The target was a bacterial N-acetyltransferase of the RimJ/RimL family: MKTHSHEIITESCRLYLRKLTLDDIPNLLKIFADPIAMQYYPNTLNMEETQAWIERVLNNYRLHNAGLWACHLKATDEFVGQCGLHFQKNIDGRDEVEVGYLFVRQFWHQGLATEAAKATMDYAREKLGFRRLISLIRPENLPSRRVAERNGMVPEKEIEFKGYKHIVYVSEIP

The starting binder was a 114-residue nanobody: QVQLVESGGGLVQVGGSLRLSCVVSGSISGIIVMGWYRQAPGKRREMVADILDEDFKPYAGSVKGRFTISRDNAKKTSYLQMNNVKPEDTGVYYCRLNSGRDYWGQGTQVTVSS

Computed backbone of the complex, before any changes:
Amino acid sequence: MKTHSHEIITESCRLYLRKLTLDDIPNLLKIFADPIAMQYYPNTLNMEETQAWIERVLNNYRLHNAGLWACHLKATDEFVGQCGLHFQKNIDGRDEVEVGYLFVRQFWHQGLATEAAKATMDYAREKLGFRRLISLIRPENLPSRRVAERNGMVPEKEIEFKGYKHIVYVSEIP
Amino acid sequence: QVQLVESGGGLVQVGGSLRLSCVVSGSISGIIVMGWYRQAPGKRREMVADILDEDFKPYAGSVKGRFTISRDNAKKTSYLQMNNVKPEDTGVYYCRLNSGRDYWGQGTQVTVSS
């Protein structure tokens, strides 16, 4: 249960995005403890690992004034996923701002990840001034690739990242 | 009201060094990103380097290891140190600043000659 008002970072037609807090551990465990939702990641995450994840995100807010955000349906106020920015260092020799998205399996196949990623990309460009954005997506992760492609990202190259082959999808304005 | 003024451009020999400066004048708060972009004749403008903070400084792959971006928040100034320059570094270099909207400088010419 939320106990106070949340600052809205950005929104879409159906979603609003807000900063994560440690109160989001149960929310994120709906994704991180689900082996189907985590099938393209090395492992599921337990409660301690989920807390560590949130703490890294909170540190990104402090350092970069941005990071990963909680996504909620406006209509029901339900937590549906996580979408936002990773600050990735040394991706094939270049520091990159990455758009990442992971949604609760119950809410898949409704276009919500595409919608959230678009809102995130627009916010990153218009409010934060990032003109180049990437997504790192395993080749076999077809649903995530479709989200990137629907948002106008194009594959640039393949790299090894955290022990797995990934496609670097890119959106860049001159 | 807000103006970005680049300086330090000019002619430089292949393998040489050059330092560009960009000074922000006017009243501005909440500077998020400062950066440098360049445009060669007949090509699109491309990012050279951005600086969000000391821990996050994206560089174009073609300049990584040769160019260094820095900023002095007290002076509202960014710098681009260009070392070991190559002919493909020739172009007009534009300072950029974002504080919730983009501001661009007028550009300064850098010409690398052999």
């Amino acid at each position: 249960m939320k106990t106070h008002s949340h600052e809205i970072i950005t929104e879409s037609c159906r979603l609003y995005l807000r900063k994560l807090t440690l109160d989001d551990i149960p929310n994120l465990l709906k994704i991180f403890a689900d082996p189907i939702a985590m099938q393209y990641y090395p492992n599921t995450l337990n409660m301690e690992e989920t807390q560590a994840w949130i703490e890294r995100v909170l540190n990104n807010y402090r350092l970069h004034n941005a990071g990963l955000w909680a996504c909620h349906l406006k209509a029901t106020d339900e937590f549906v996923g996580q979408c936002g920015l990773h600050f990735q260092k040394n991706i094939d020799g270049r520091d990159e701002v990455e758009v990442g998205y992971l949604f609760v399996r119950q809410f898949w196949h409704q276009g919500l990840a595409t919608e959230a990623a678009k809102a995130t990309m627009d916010y990153a460009r218009e409010k934060l001034g990032f003109r180049r954005l990437i997504s790192l997506i395993r080749p076999e992760n077809l649903p995530s690739r479709r989200v990137a492609e629907r948002n106008g990202m194009v594959p640039e190259k393949e790299i090894e990242f955290k022990g797995y082959k990934h496609i670097v999808y890119v959106s860049e304005i001159p | 009201q807000v103006q970005l003024v680049e300086s330090g451009g000019g002619l430089v020999q292949v393998g040489g060094s050059l330092r560009l400066s960009c000074v922000v004048s006017g009243s501005i708060s909440g500077i998020i990103v400062m950066g440098w972009y360049r445009q060669a004749p007949g090509k699109r403008r491309e990012m050279v380097a951005d600086i969000l903070d000391e821990d996050f400084k994206p560089y174009a792959g073609s300049v990584k290891g040769r160019f260094t971006i820095s900023r002095d928040n007290a002076k509202k100034t960014s710098y681009l140190q260009m070392n070991n320059v190559k002919p493909e570094d020739t172009g007009v270099y534009y300072c950029r600043l974002n504080s919730g909207r983009d501001y661009w400088g007028q550009g300064t010419q850098v010409t690398v000659s052999s």

The site spanned three stretches of the target: Leu63 to Asn65, the strands and loop from Phe87 to Val97, and the helix and loop from Tyr123 to Arg131, with Pro174 alongside. Numbering runs sequentially along each chain, without an antibody scheme. All structures and binding effects here were model predictions, and experiments might show otherwise.

Logged aspartate 53 to tyrosine, in CDR2. Predicted affinity for the target worsened. Asp53 had hydrogen-bonded to target His64, and with tyrosine the binder could not be placed reliably. A bulky ring may have been a poor substitute for that short polar link.

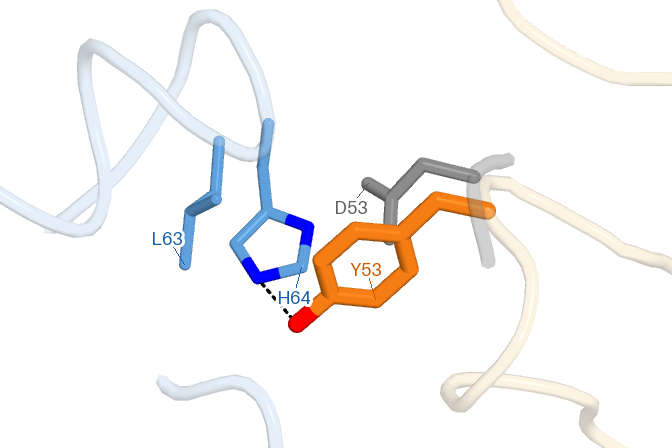
Aspartate 53 to tyrosine near target Leu63 and His64, with the old side chain gray, the new one orange and the target blue. These views use one predicted model apiece and draw its polar contacts as dashes; the text counts only contacts that most of the models share.

With glutamate 54 to aspartate in place, the binder was predicted to underperform the starting design. Glu54 had no lasting contact with the target and the variant's position was uncertain, so the contacts did not explain the loss.

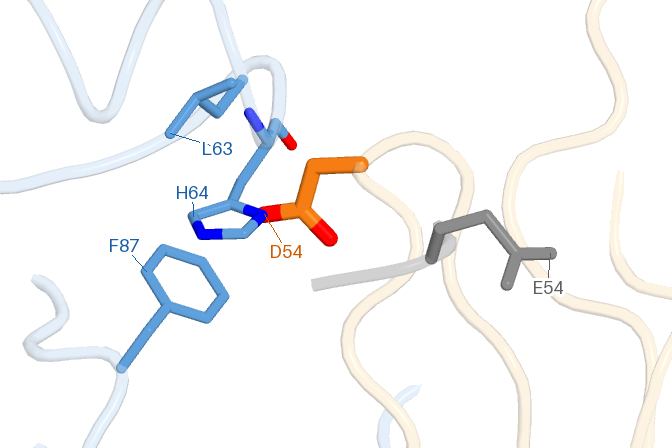
Glutamate 54 to aspartate, laid onto the earlier pose near target Leu63, His64 and Phe87.

Swapping phenylalanine 56 to isoleucine was expected to leave the binder less able to bind. This CDR2 ring had rested against target His64, Phe87, Asp95, Glu96 and Val97. The variant found no dependable placement, perhaps because a branched side chain could not cover the same surface.

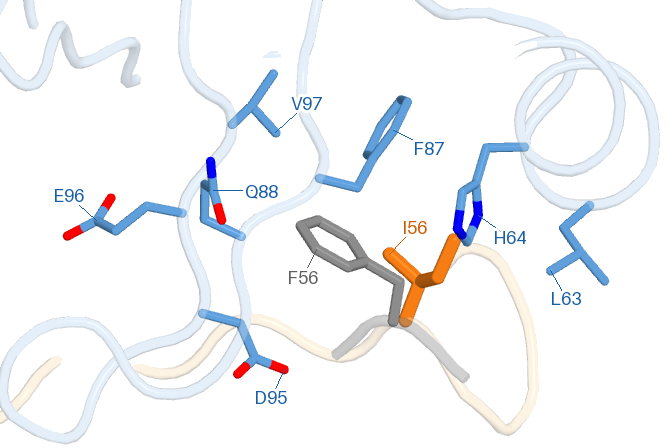
Phenylalanine 56 to isoleucine, overlaid on the earlier pose beside target Phe87, Asp95 and Val97.

Logged leucine 52 to isoleucine, aspartate 55 to glutamate and proline 58 to asparagine together. Predicted affinity worsened. In CDR2, Leu52 had touched target His64 and Phe130, Asp55 had made a backbone hydrogen bond to target Lys89, and Pro58 had met target Asp95. The new arrangement was unresolved, and no single swap could be blamed.

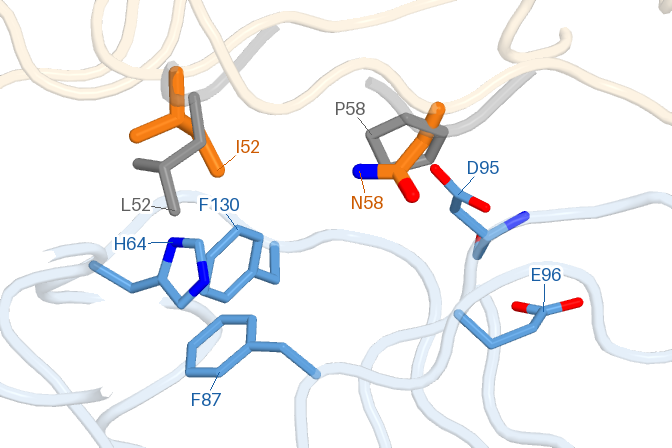
Leucine 52 to isoleucine and proline 58 to asparagine, on the earlier pose near target His64, Asp95 and Phe130.

With phenylalanine 56 to asparagine, the modelled binder fell behind the starting design. Its placement became unclear. A small amide probably could not replace the ring's broad contact with target Phe87, Val97 and their neighbours.

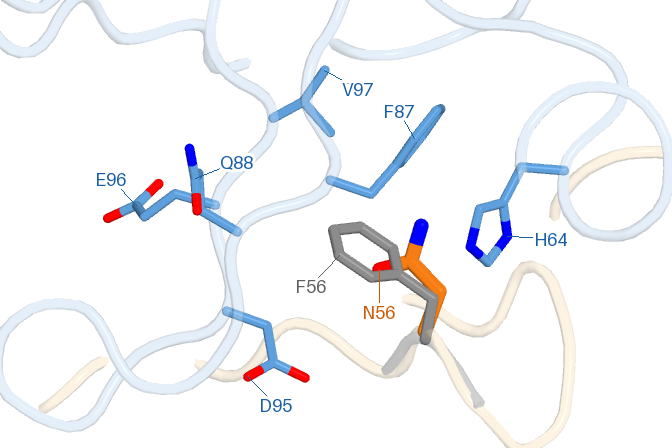
Phenylalanine 56 to asparagine, on the earlier pose beside target Phe87, Asp95 and Val97.

A variant combining aspartate 53 to glycine, proline 58 to valine and aspartate 102 to glutamate was expected to bind less well. It altered the partners of target His64 and Asp95, plus the CDR3 salt bridge from Asp102 to target Arg131. No trustworthy complex emerged, and the three effects could not be separated.

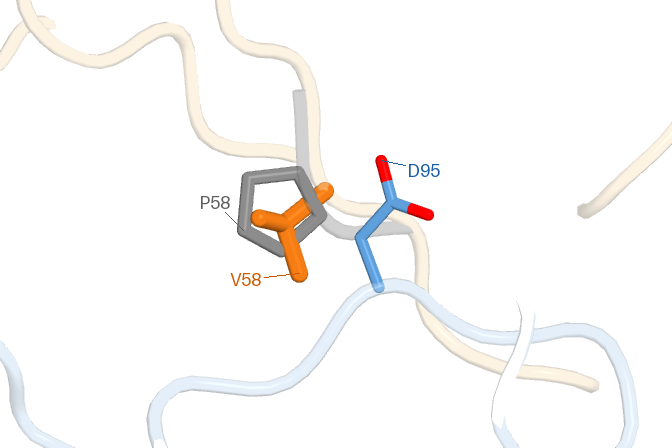
Proline 58 to valine, on the earlier pose next to target Asp95.

Logged arginine 96 to glutamine, in CDR3. Computed affinity worsened. Binder Arg96 had hydrogen-bonded to the backbone of target Gly129 and leaned on target Arg131. Glutamine gave no settled placement, and may have fitted that space poorly.

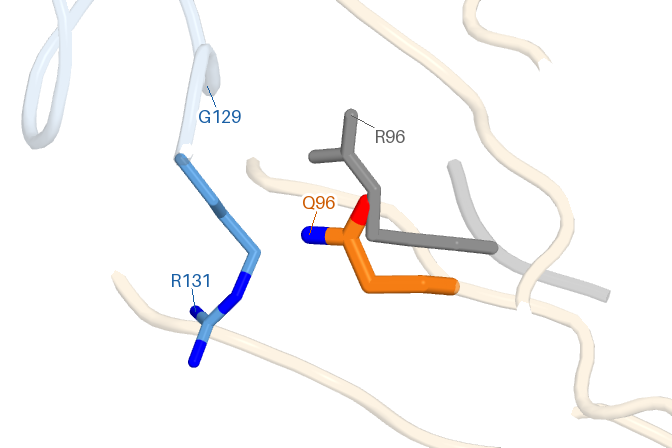
Arginine 96 to glutamine near target Gly129 and Arg131.

With arginine 96 to threonine, the binder was predicted to outperform the starting design. Thr96 gave up the Gly129 bond but hydrogen-bonded to target Arg131 while still resting against it. Binder Val33 gained a backbone-to-backbone bond with target Leu128, and Phe56 reached target Phe130. Binder Arg45 no longer sat near the like charge of Arg131, although contacts with target Gly93 and Arg94 were lost. The smaller side chain may have let the binder reseat. This became the best design so far.

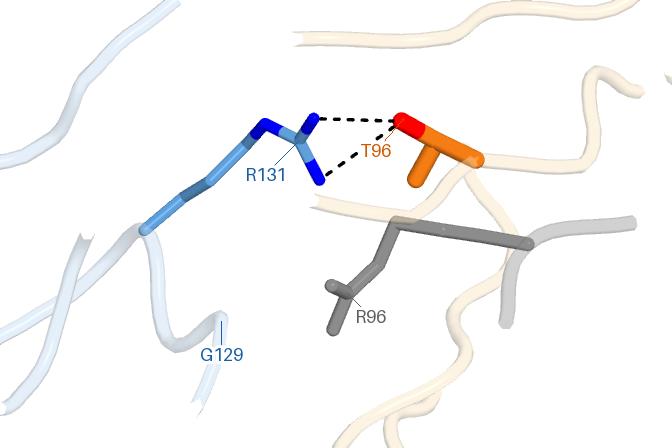
Arginine 96 to threonine near target Gly129 and Arg131.

Swapping aspartate 102 to methionine was expected to leave the binder far less able to bind. Neutral methionine could not keep the salt bridge to target Arg131, a likely reason the complex became ill-defined.

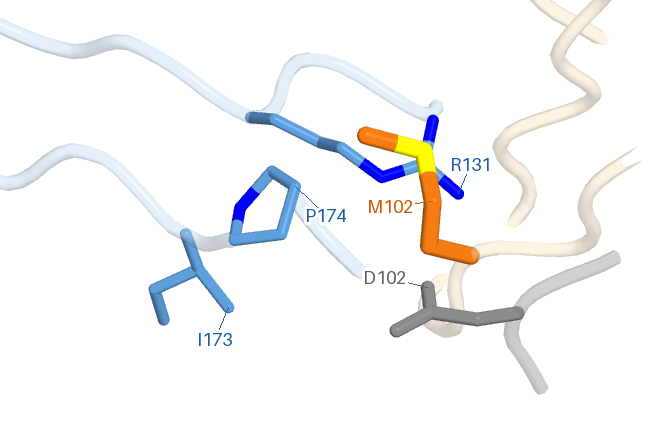
Aspartate 102 to methionine, on the earlier pose near target Arg131, Ile173 and Pro174.

Logged aspartate 55 to leucine. Predicted affinity worsened sharply, and the binder's position was left in doubt. The old bond to target Lys89 had used backbone, so it did not readily explain this. A greasy side chain may have suited the CDR2 loop poorly.

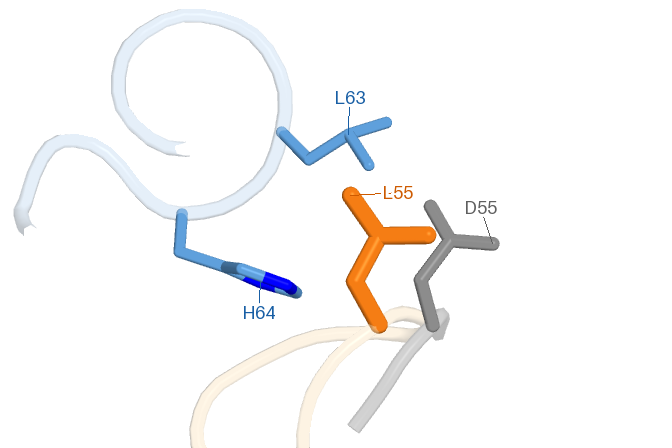
Aspartate 55 to leucine, on the earlier pose near target Leu63 and His64.

With leucine 52 to serine, aspartate 55 to asparagine and tyrosine 59 to arginine, the modelled binder fell far behind the best design so far. Leu52 had lain against target His64, Phe87 and Phe130, Asp55 had bonded to target Lys89, and Tyr59 had only grazed target Arg94 and Asp95. No reliable fit was found. Losing leucine's hydrophobic contact was one plausible cause, though it was not tested alone.

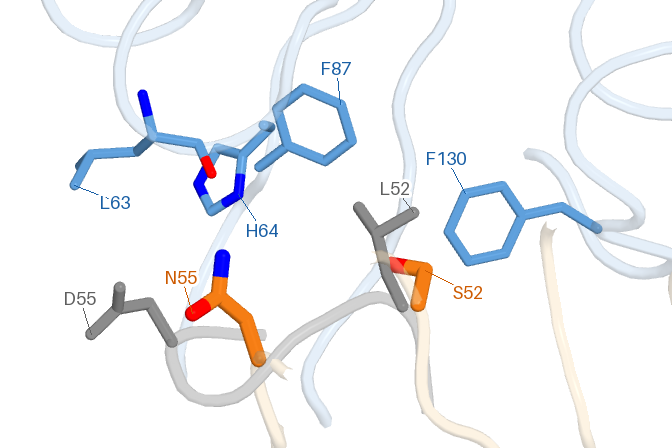
Leucine 52 to serine and aspartate 55 to asparagine, on the earlier pose near target His64, Phe87 and Phe130.

The tyrosine 103 to glycine variant was expected to bind far less well. Tyr103 had merely brushed target Arg131, too little to explain why the placement became uncertain. Glycine might have loosened CDR3.

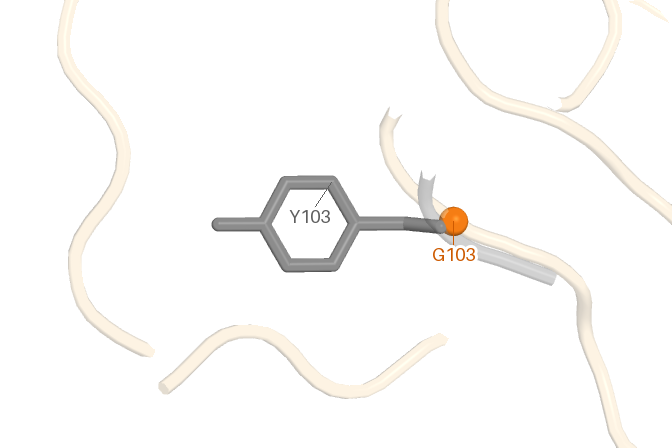
Tyrosine 103 to glycine, on the earlier pose, with no target residue close enough to draw.

Logged threonine 96 to lysine. Predicted affinity improved. Lys96 traded threonine's contacts with target Arg131 for the backbone bond to target Gly129. Binder Asn98 gained a bond to the backbone of target Glu126 and contact with target Leu128. These gains apparently outweighed Arg45 returning near Arg131 and binder Lys64 losing a salt bridge to target Asp95. Lysine was carried forward.

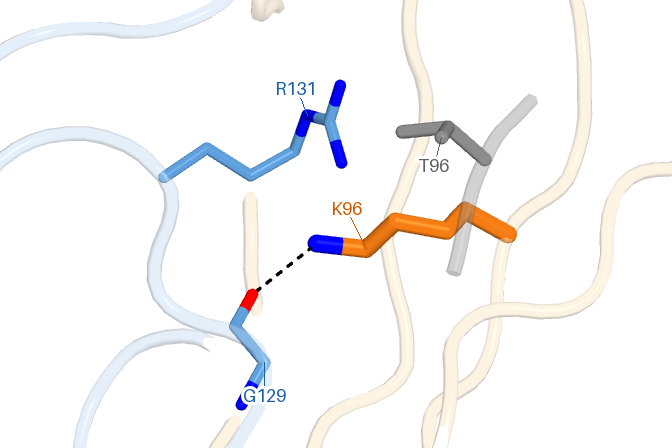
Threonine 96 to lysine near target Gly129 and Arg131.

With isoleucine 32 to arginine, aspartate 55 to threonine and arginine 101 to threonine, the binder was predicted to far outperform the best design so far. In CDR1, Arg32 kept isoleucine's contact with target Leu128 and added hydrogen bonds to the backbone of target His64 and Asn65. Thr55 retained the backbone bond to target Lys89, Thr101 skimmed target Glu126 as arginine had, and Lys96 now touched target Arg131. Arginine's long stem and polar tip plausibly bridged two stretches of the site, but no swap was isolated. All three were kept.

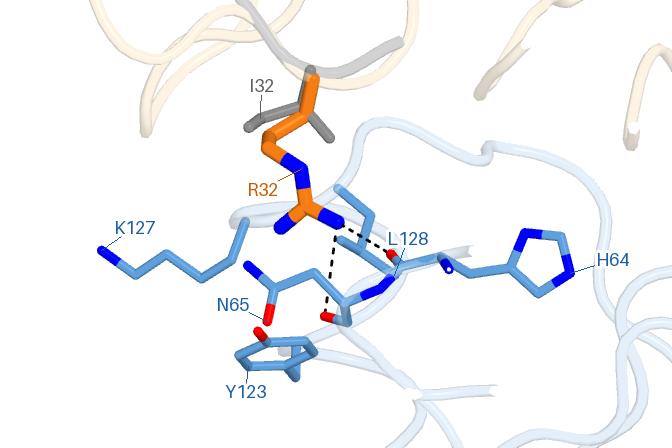
Isoleucine 32 to arginine near target His64, Asn65 and Leu128.

Swapping asparagine 98 to glutamine, in CDR3, was expected to leave the binder far less able to bind. Gln98 kept the contacts with target Glu126, Leu128 and Gly129 and added Lys127. Binder Lys96 replaced Arg45 as the positive charge near target Arg131. The longer side chain may have nudged the loop, but the contacts did not account for so large a drop.

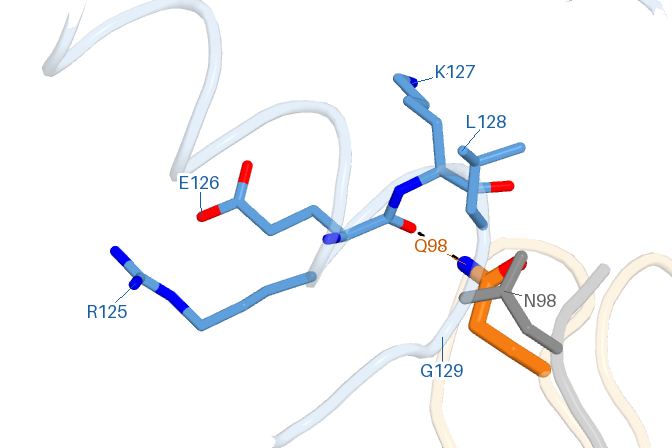
Asparagine 98 to glutamine beside target Arg125 through Gly129.

Logged phenylalanine 56 to tyrosine. Computed affinity worsened greatly. The ring had been nestled among target Phe87, Lys89, Asp95, Glu96, Val97 and Phe130, and one added hydroxyl left the complex unresolved. Together with isoleucine and asparagine, this suggested a spot closely matched to phenylalanine.

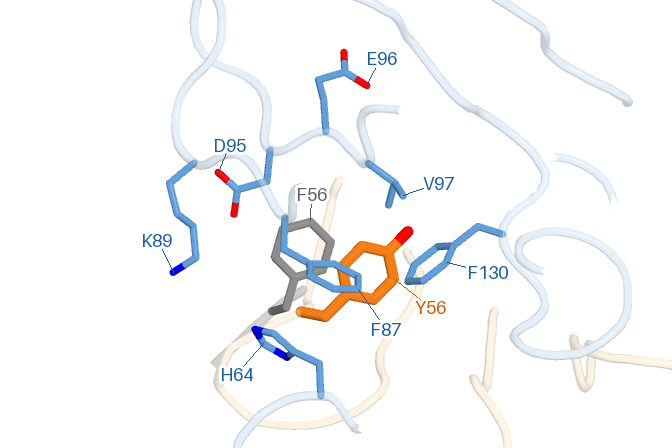
Phenylalanine 56 to tyrosine, on the earlier pose among target Phe87, Lys89, Val97 and Phe130.

With lysine 96 to glutamate, the modelled binder fell far below the best design so far and had no clear placement. An acid might have seemed suited to target Arg131, but it could not donate lysine's hydrogen bond to target Gly129. Since threonine had managed without that bond, shape or an unwelcome negative charge probably mattered too.

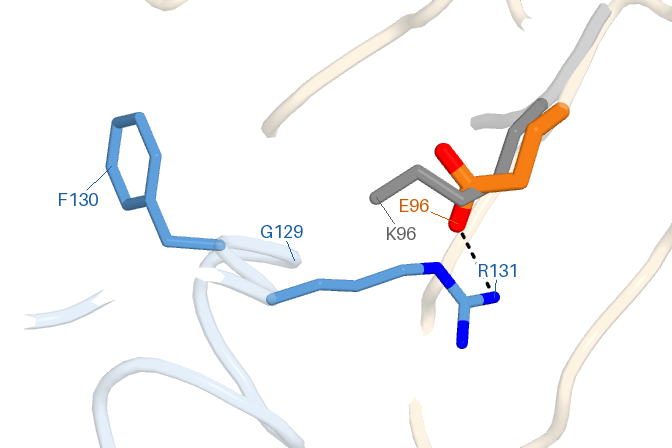
Lysine 96 to glutamate near target Gly129, Phe130 and Arg131.

The aspartate 53 to phenylalanine variant was expected to bind far less well. Phenylalanine could not hydrogen-bond to target His64 as aspartate had, and the binder's position became uncertain. As with tyrosine, a ring seemed ill-suited here.

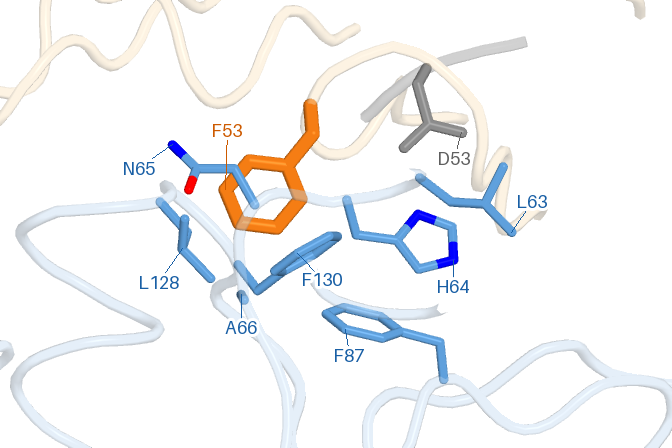
Aspartate 53 to phenylalanine, on the earlier pose near target His64, Phe87, Leu128 and Phe130.

The best design overall carried Arg32, Thr55, Lys96 and Thr101. It was predicted to bind far better than the start, with a confidently modelled interface: QVQLVESGGGLVQVGGSLRLSCVVSGSISGIRVMGWYRQAPGKRREMVADILDETFKPYAGSVKGRFTISRDNAKKTSYLQMNNVKPEDTGVYYCKLNSGTDYWGQGTQVTVSS

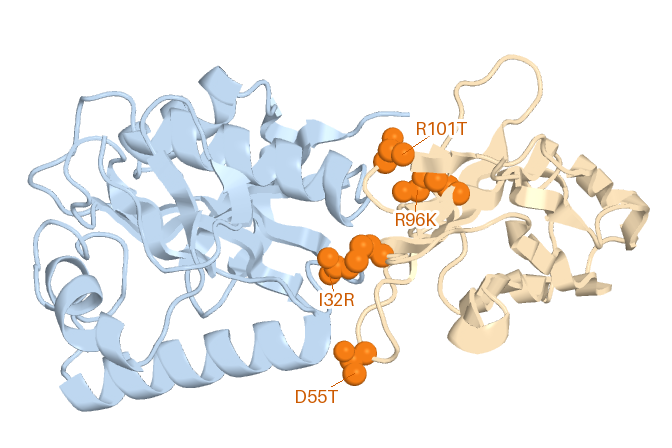
The final complex, target pale blue and binder pale orange, with changed side chains as orange spheres.

The predictions favored a hydrophobic core of binder Val33, Leu52 and especially Phe56, against target Phe87, Val97, Leu128 and Phe130. Around it they favored short acids, with Asp53 bonding to target His64 and Asp102 pairing with target Arg131, which framework Tyr37 and Trp104 also contacted. They also favored side chains that bonded to target backbone: Lys96 to Gly129, Asn98 to Glu126, and Arg32 to His64 and Asn65. Arg32 was supported only in combination with the two threonines.

The predictions disfavored rings at binder position 53, leucine at 55, every tested replacement of Phe56, glutamine or glutamate at 96, and methionine at 102. Even small extensions, such as glutamine at 98, were costly, and Glu54 and Tyr103 appeared worth keeping despite having little contact with the target.